# A nanobody against Pezizomycotina thioredoxin

The target is thioredoxin from Pezizomycotina: MASSGVHNLQAHNSKADFDSARAETGTLMVVDFFATWCGPCKAIAPQVVKMSSTYPSARFYKIDVDEVPEVAQELSIRAMPTFVLFKDGQEVATVVGANPTALEAAIKQHV

The starting binder is a nanobody, numbered sequentially rather than by an antibody scheme: QVQLVESGGGLVQAGGSLRLSCAASGFTSEPRGMAWYRQAPGKEREWVAAIRVPGGNTRYADSVKGRFTISRDNAKNTVYLQMNSLKPEDTAVYYCNVNLAINWSQFEFYWGQGTQVTVSA

A model of the two together, with the target as the first chain:
């Protein structure tokens, strides 16, 4: 059991780190693509942090599209926030927009 | 309309240096960041370096750290790539790239036509 109230929302600042995290098997990887100038991204962020505590078996990451544009470009991200879910290196779901209900449903389905 | 024009490519011997330039114009809003990518024959395009326009933070692919330096002209939307200690594996077409915010939740990437860099053994 993970520590109560502890979440693991990590920022990745390189493509190499993202590729390594994506390659891990056995657990759901949830990636929040955001930018600091994106209002909806700011609005949903507290709920994503809360979900990271609710689903401690899932690995939560965030990527600033201005800091790591190469990953956003690779995955064809053009709108924010966009959440991409990976399991065993495979994209299993994408949630476009600040829709916490849809995001949590996708996490539940794949965790 | 957004235009990106790369220059400064050429043929150089291993161990040599080149400086690439990218002049960018036609933006409807401020760019968020500028970057260099490269594509070697038979390979996929790969990221090389990026500079964030706010703050000026720079980042580099592991394969070029310590050898390449990205920089930006303070007065112009011009980005440079100083390439030192060049190796034959650096041979590629180098592309300039710009990340432009379209609105508060969307962005777009723009590309130049590329400039050839060839490093002979």

All structures and binding effects described here are computed predictions, not measurements.

## CDR3 near the target's Pro40 and Met80

The first design puts glycine in place of the binder's Ser105, a CDR3 residue whose backbone hydrogen-bonds to that of target Met80. The predicted interaction with the target suffers. The variant cannot be placed reliably, so its contacts are unknown. Glycine can make the same backbone bond, but its flexibility may leave the loop less ready to do so.

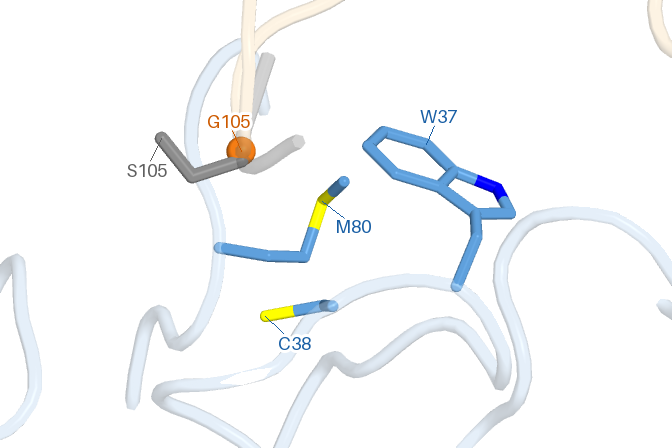
Glycine in place of Ser105 near target Trp37, Cys38 and Met80, with the old side chain gray, the new one orange and target residues blue. The close-ups each come from a single predicted structure, whose polar contacts are dashed; the text follows the consensus of the predictions, so the two can differ.

Again from the starting sequence, serine goes in place of the binder's Trp104, which rests against target Pro40. Modelled binding holds steady. Ser104 only grazes the target from Trp37 to Pro40, suggesting that the large ring contributes little. The starting sequence remains the best design so far.

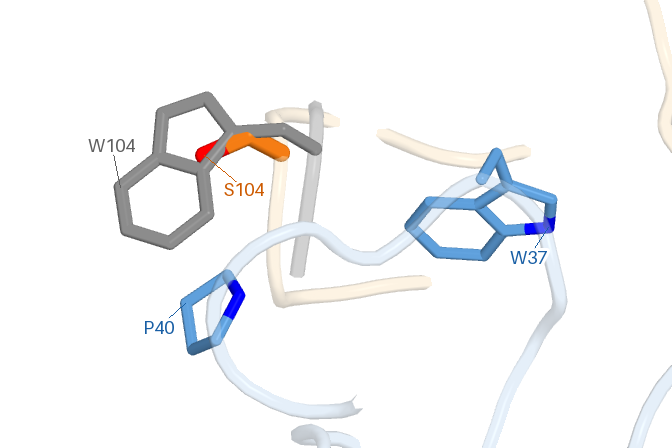
Serine in place of Trp104, beside target Trp37 and Pro40.

## The acidic stretch and the neighboring nonpolar patch

The next design has lysine in place of the binder's Arg59 and arginine in place of its Ser105. Arg59, in CDR2, hydrogen-bonds to the backbone of target Glu67 and forms a salt bridge with Glu70, while Ser105 pairs with the Met80 backbone. These replacements are expected to weaken the complex greatly, and no dependable binding arrangement emerges. Lysine keeps the charge but lacks arginine's broad hydrogen-bonding group, and a long, charged residue may fit poorly at 105. Either could be responsible.

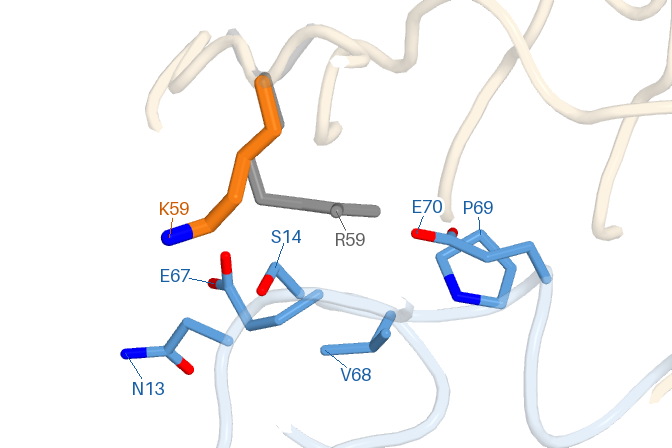
Lysine in place of Arg59, overlaid on the earlier design's pose near target Glu67, Pro69 and Glu70.

The binder's Phe107, in CDR3, lies against target Val65, Ile77, Arg78 and Met80 and shares a backbone hydrogen bond with Arg78. With glutamate in its place, predicted binding falls sharply. The variant's position on the target is uncertain. Although Arg78 offers a positive charge, the patch is largely nonpolar, and burying a carboxylate there probably costs too much in lost contact with water.

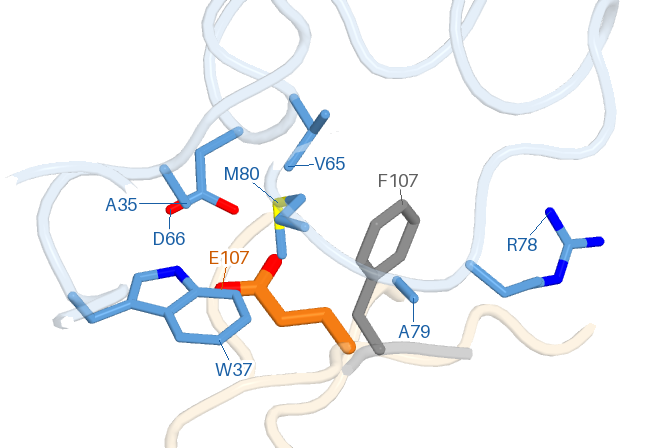
Glutamate in place of Phe107, overlaid on the earlier design's pose among target Trp37, Val65, Arg78 and Met80.

Farther along CDR3, leucine goes in place of Phe109, which covers target Pro69, Ala72, Gln73 and Arg78. The modelled interaction suffers, and no trustworthy structure of the complex results. Leucine is also hydrophobic, so the likely loss is the breadth of the flat ring.

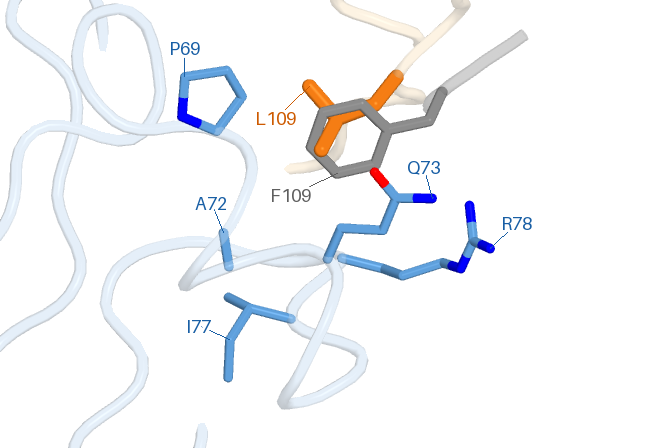
Leucine in place of Phe109, near target Pro69, Ala72, Gln73 and Arg78.

Another design combines lysine in place of the binder's Arg32 with histidine in place of its Phe107. Arg32, in CDR1, leans on target Trp37 and Asp66 and forms a salt bridge with the latter; Phe107 occupies the patch around Val65 and Ile77. Predicted binding deteriorates severely, leaving the docking unresolved. Histidine may be too polar for that patch, and lysine may not reproduce arginine's fit, but the two effects cannot be separated.

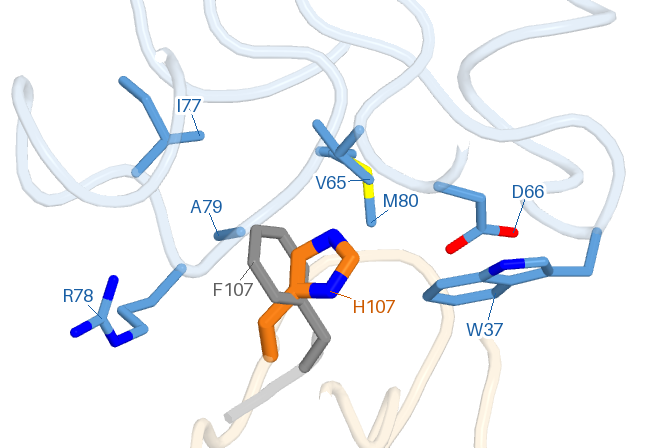
Histidine in place of Phe107, overlaid on the earlier design's pose near target Trp37, Val65, Ile77 and Met80.

Near the start of CDR3, leucine goes in place of Asn99, which makes only glancing contact with target Val65 and Asp66. The replacement is expected to strengthen the complex greatly. Leu99 still touches these residues lightly and adds a brush with target Pro69, which hardly explains so large a gain. It may spare a polar amide from partial burial or help support the loop. Leu99 is carried forward, and this becomes the best design so far.

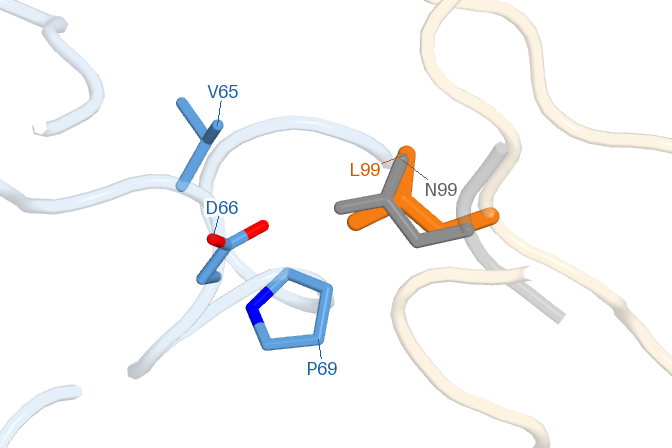
Leucine in place of Asn99, beside target Val65, Asp66 and Pro69.

On that background, valine goes in place of the binder's Arg59, the partner of target Glu70 and the Glu67 backbone. Computed binding drops steeply, and the variant finds no convincing placement. Valine's short, uncharged side chain can supply neither the salt bridge nor the hydrogen bond, which suggests that these polar links matter.

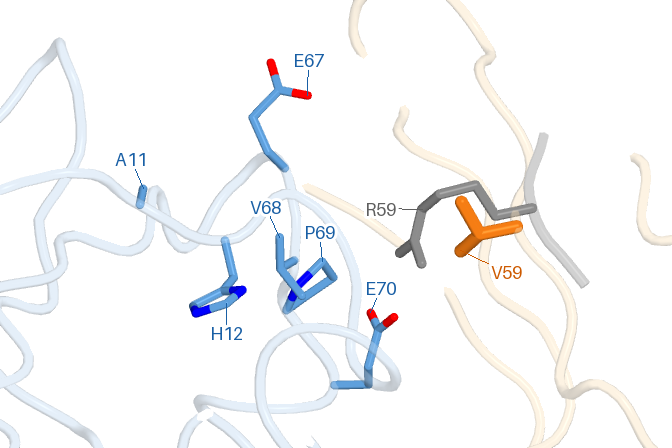
Valine in place of Arg59, near target Glu67, Val68, Pro69 and Glu70.

## CDR3 along the target's Val65 and Arg78

The next replacement is isoleucine in place of the binder's Phe107, which in the best design so far contacts target Trp37 as well as Val65, Ile77, Arg78 and Met80. The predicted interaction benefits. Ile107 keeps the backbone bond to Arg78 and all this packing except with Met80, while the binder's Gln106 eases away from target Ala79. The contacts alone do not explain the gain; a compact, branched side chain may fit better or favor an extended backbone. Ile107 joins Leu99 in the best design so far.

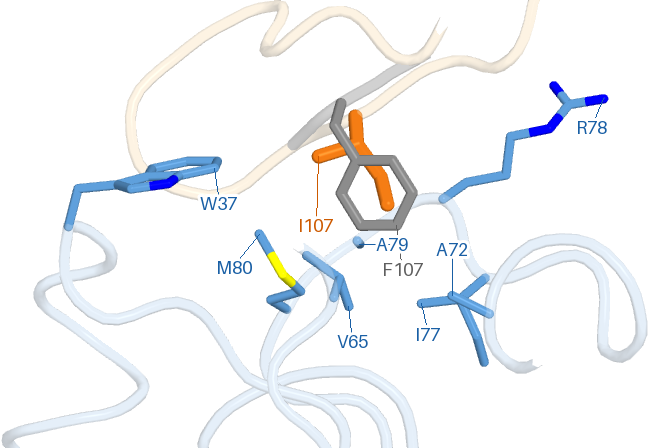
Isoleucine in place of Phe107, among target Trp37, Val65, Ile77, Arg78 and Met80.

Glutamine then goes in place of Ile107, the binder residue lying against target Trp37, Val65, Ile77 and Arg78. Modelled binding deteriorates sharply. Gln107 retains the Arg78 backbone bond, reaches Met80 and hydrogen-bonds to the Ile77 backbone, but stops packing against Trp37 and Ile77. Elsewhere, the binder's Arg59 gains contact with target Val68, and its Phe109 loses Pro69. The added hydrogen bond apparently cannot pay for putting a polar group in a nonpolar site.

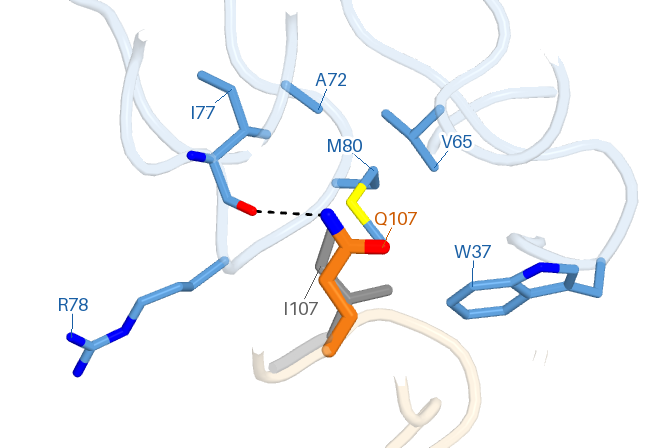
Glutamine in place of Ile107, near target Trp37, Val65, Ile77 and Arg78.

The binder's Gln106 only skims target Trp37, Arg78, Ala79 and Met80. Glutamate in its place is expected to leave the strength of the complex about unchanged. Glu106 settles against Ala79 but forms no salt bridge with Arg78. The side chain probably stays exposed enough to tolerate a charge. Gln106 is retained.

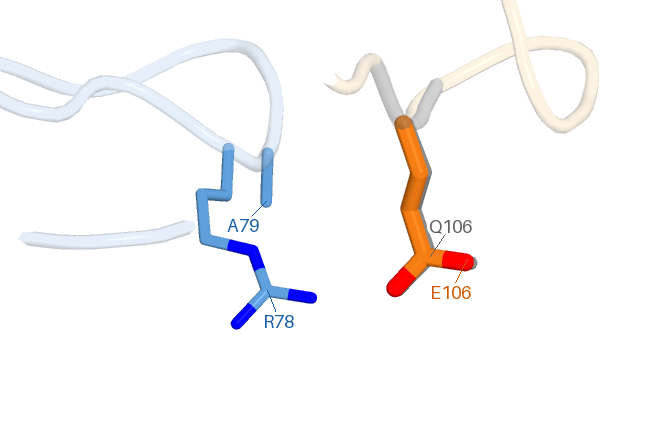
Glutamate in place of Gln106, beside target Arg78 and Ala79.

With valine in place of the binder's Leu99, which lightly touches target Val65, Asp66 and Pro69, predicted binding goes down. Val99 grazes only Pro69. The binder's Gln106 regains target Ala79, but its Ile107 loses packing with Ile77 and its Phe109 with Pro69. Being nonpolar is not the whole requirement, it seems: leucine's extra reach may help seat these neighbors.

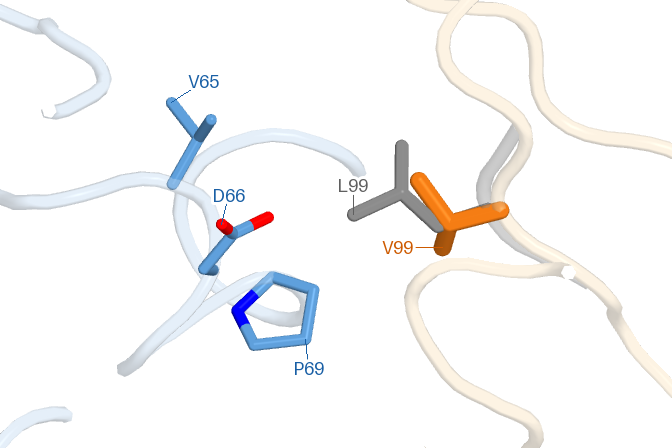
Valine in place of Leu99, near target Val65, Asp66 and Pro69.

The following design has valine in place of both Ser105 and Ile107, the binder residues that pair with the backbones of target Met80 and Arg78; Ile107 also fills the nonpolar patch. The computed interaction suffers. Both backbone bonds survive, and Val105 adds packing on target Pro40. Val107 keeps Trp37 and Arg78 and gains Met80, but loses Val65 and Ile77. An underfilled patch is a plausible cause, though neither replacement is tested alone.

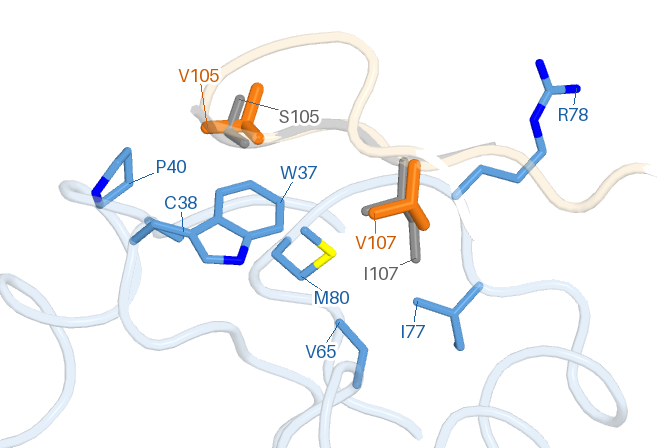
Valine in place of Ser105 and Ile107, near target Trp37, Pro40, Val65, Ile77 and Met80.

## The Trp37 loop and the helix at Gln73

Valine goes in place of the binder's Trp104, which still rests on target Pro40. Predicted binding holds steady against the best design so far. Val104 merely brushes target Trp37 and Cys38. As with serine earlier, giving up the ring seems to cost little, but the replacement is not carried forward.

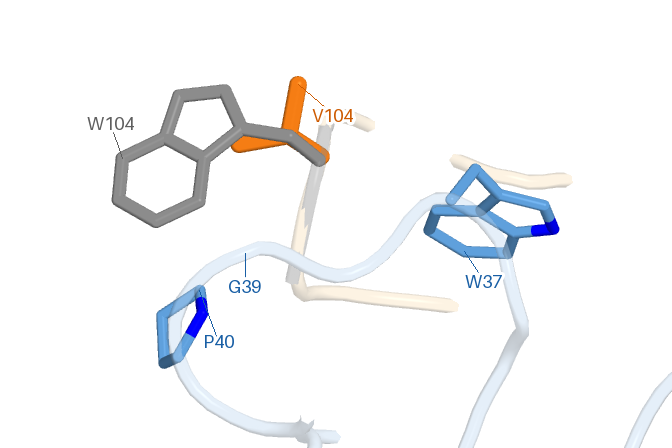
Valine in place of Trp104, near target Trp37, Gly39 and Pro40.

The next design has histidine in place of the binder's Arg32, which contacts target Asp66 and forms a salt bridge with it, and tyrosine in place of Trp104, which lies on Pro40. The pair is expected to weaken the complex. His32 packs against and hydrogen-bonds to both Trp37 and Asp66, but the salt bridge is gone. Tyr104 keeps Pro40, and the binder's Gln106 gains Ala79. Given the tolerance seen at 104, the lost charge is the likelier cause, although it is not isolated.

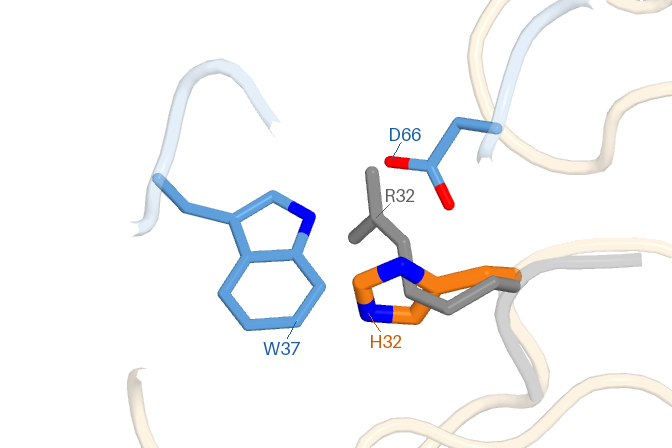
Histidine in place of Arg32, beside target Trp37 and Asp66.

Serine in place of Trp104 is now combined with threonine in place of Ser105. In the best design so far, these binder positions supply the packing on target Pro40 and the backbone bond to Met80, respectively. Predicted binding goes up. Ser104 only skims target Trp37, Cys38 and Gly39, while Thr105 keeps the bond and takes over the Pro40 contact. Ser104 alone was neutral in the starting sequence, which points to threonine's added methyl group, though the two replacements may work together. Both enter the best design so far.

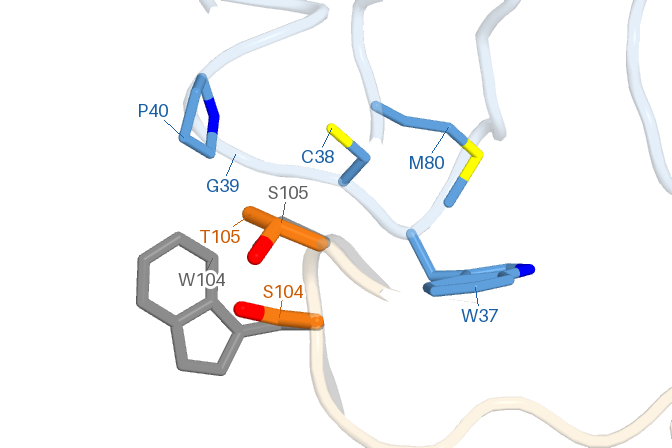
Serine in place of Trp104 and threonine in place of Ser105, near target Trp37, Pro40 and Met80.

From there, threonine goes in place of the binder's Ser104, which lightly touches target Trp37 to Gly39, and leucine in place of Ile107, which now contacts Trp37, Val65, Ile77, Arg78 and Met80. The modelled interaction suffers. Thr104 remains peripheral. Leu107 keeps the backbone bond but loses Trp37 and Ile77, and the binder's Arg32 stops packing on target Asp66. Leucine and isoleucine are the same size, so the branch position may matter, although a contribution from Thr104 cannot be excluded.

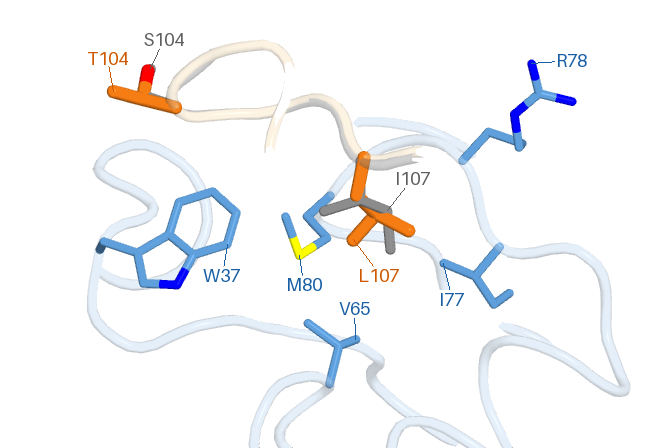
Threonine in place of Ser104 and leucine in place of Ile107, with target Trp37, Val65, Ile77 and Met80.

Another design puts valine in place of Ala101, a CDR3 residue set against target Trp37, and tyrosine in place of Ser104, at the fringe of the same target loop. Computed binding deteriorates. Val101 still contacts Trp37 and Tyr104 makes only faint contact, but the binder's Arg32 loses its packing on Trp37 and Asp66. The larger residue at 101 may crowd that arginine, though the pair leaves the cause open.

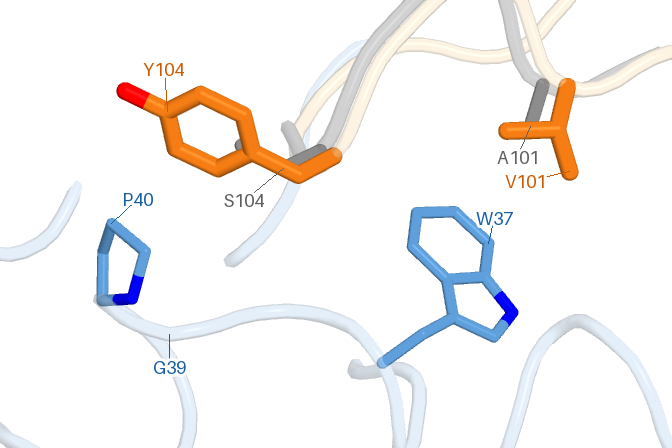
Valine in place of Ala101 and tyrosine in place of Ser104, near target Trp37, Gly39 and Pro40.

Leucine in place of the binder's Phe109 is tried again, this time in the best design so far, where the ring spans target Pro69, Ala72 and Gln73. It is expected to weaken the complex greatly. Leu109 retains only Gln73. New contacts of the binder's Tyr37 with target Glu70, and of its Arg52 with Asp66, do not compensate. Both results at 109 suggest that this helical surface needs a broad side chain.

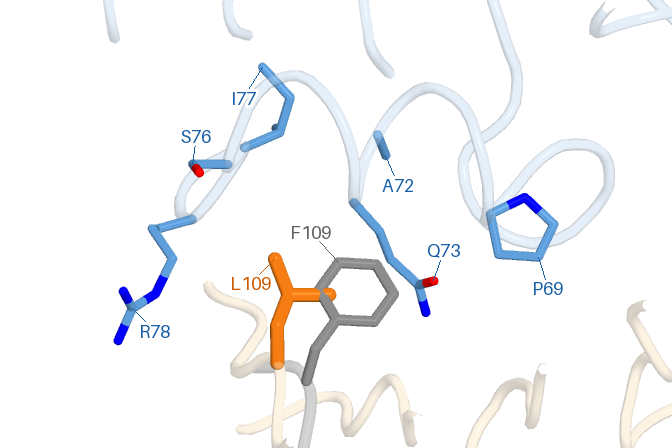
Leucine in place of Phe109, beside target Pro69, Ala72 and Gln73.

## The interface as a whole

The best design overall carries Leu99, Ser104, Thr105 and Ile107, all in CDR3. Its interface is modelled with confidence, and it is predicted to bind far better than the starting nanobody.

Its sequence is: QVQLVESGGGLVQAGGSLRLSCAASGFTSEPRGMAWYRQAPGKEREWVAAIRVPGGNTRYADSVKGRFTISRDNAKNTVYLQMNSLKPEDTAVYYCNVLLAINSTQIEFYWGQGTQVTVSA

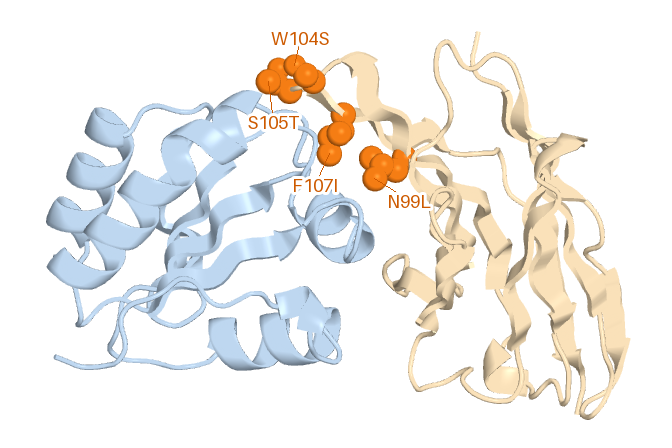
The final complex, with the target pale blue, the binder pale orange and the side chains that differ from the start as orange spheres.

The predictions favor a binder whose CDR3 pairs with the target's backbone at Arg78 and Met80 and covers the adjoining surface with well-fitted nonpolar groups. Isoleucine is the best residue tried at binder position 107, against target Trp37, Val65 and Ile77. Phenylalanine suits 109, across target Pro69, Ala72 and Gln73. Leucine at 99 gives the largest single predicted gain despite little direct contact. Threonine at 105, paired with serine at 104, reaches target Pro40, and a small residue at 101 appears to suit Trp37.

Around this core, the predictions favor keeping the binder's arginines opposite the acidic stretch: Arg32 with target Asp66, and Arg59 with Glu70 and the Glu67 backbone. The binder's Arg52 and Glu108 also form salt bridges, with target Glu67 and Arg78, and its framework Tyr37, Trp47 and Trp111 rest on Glu70 or Gln73, but none of these is varied.

Binder positions 104 and 106 appear to leave room for change. The predictions argue against polar or charged residues at 107, leucine at 109, valine at 99, glycine at 105, and giving up the arginines at 32 and 59.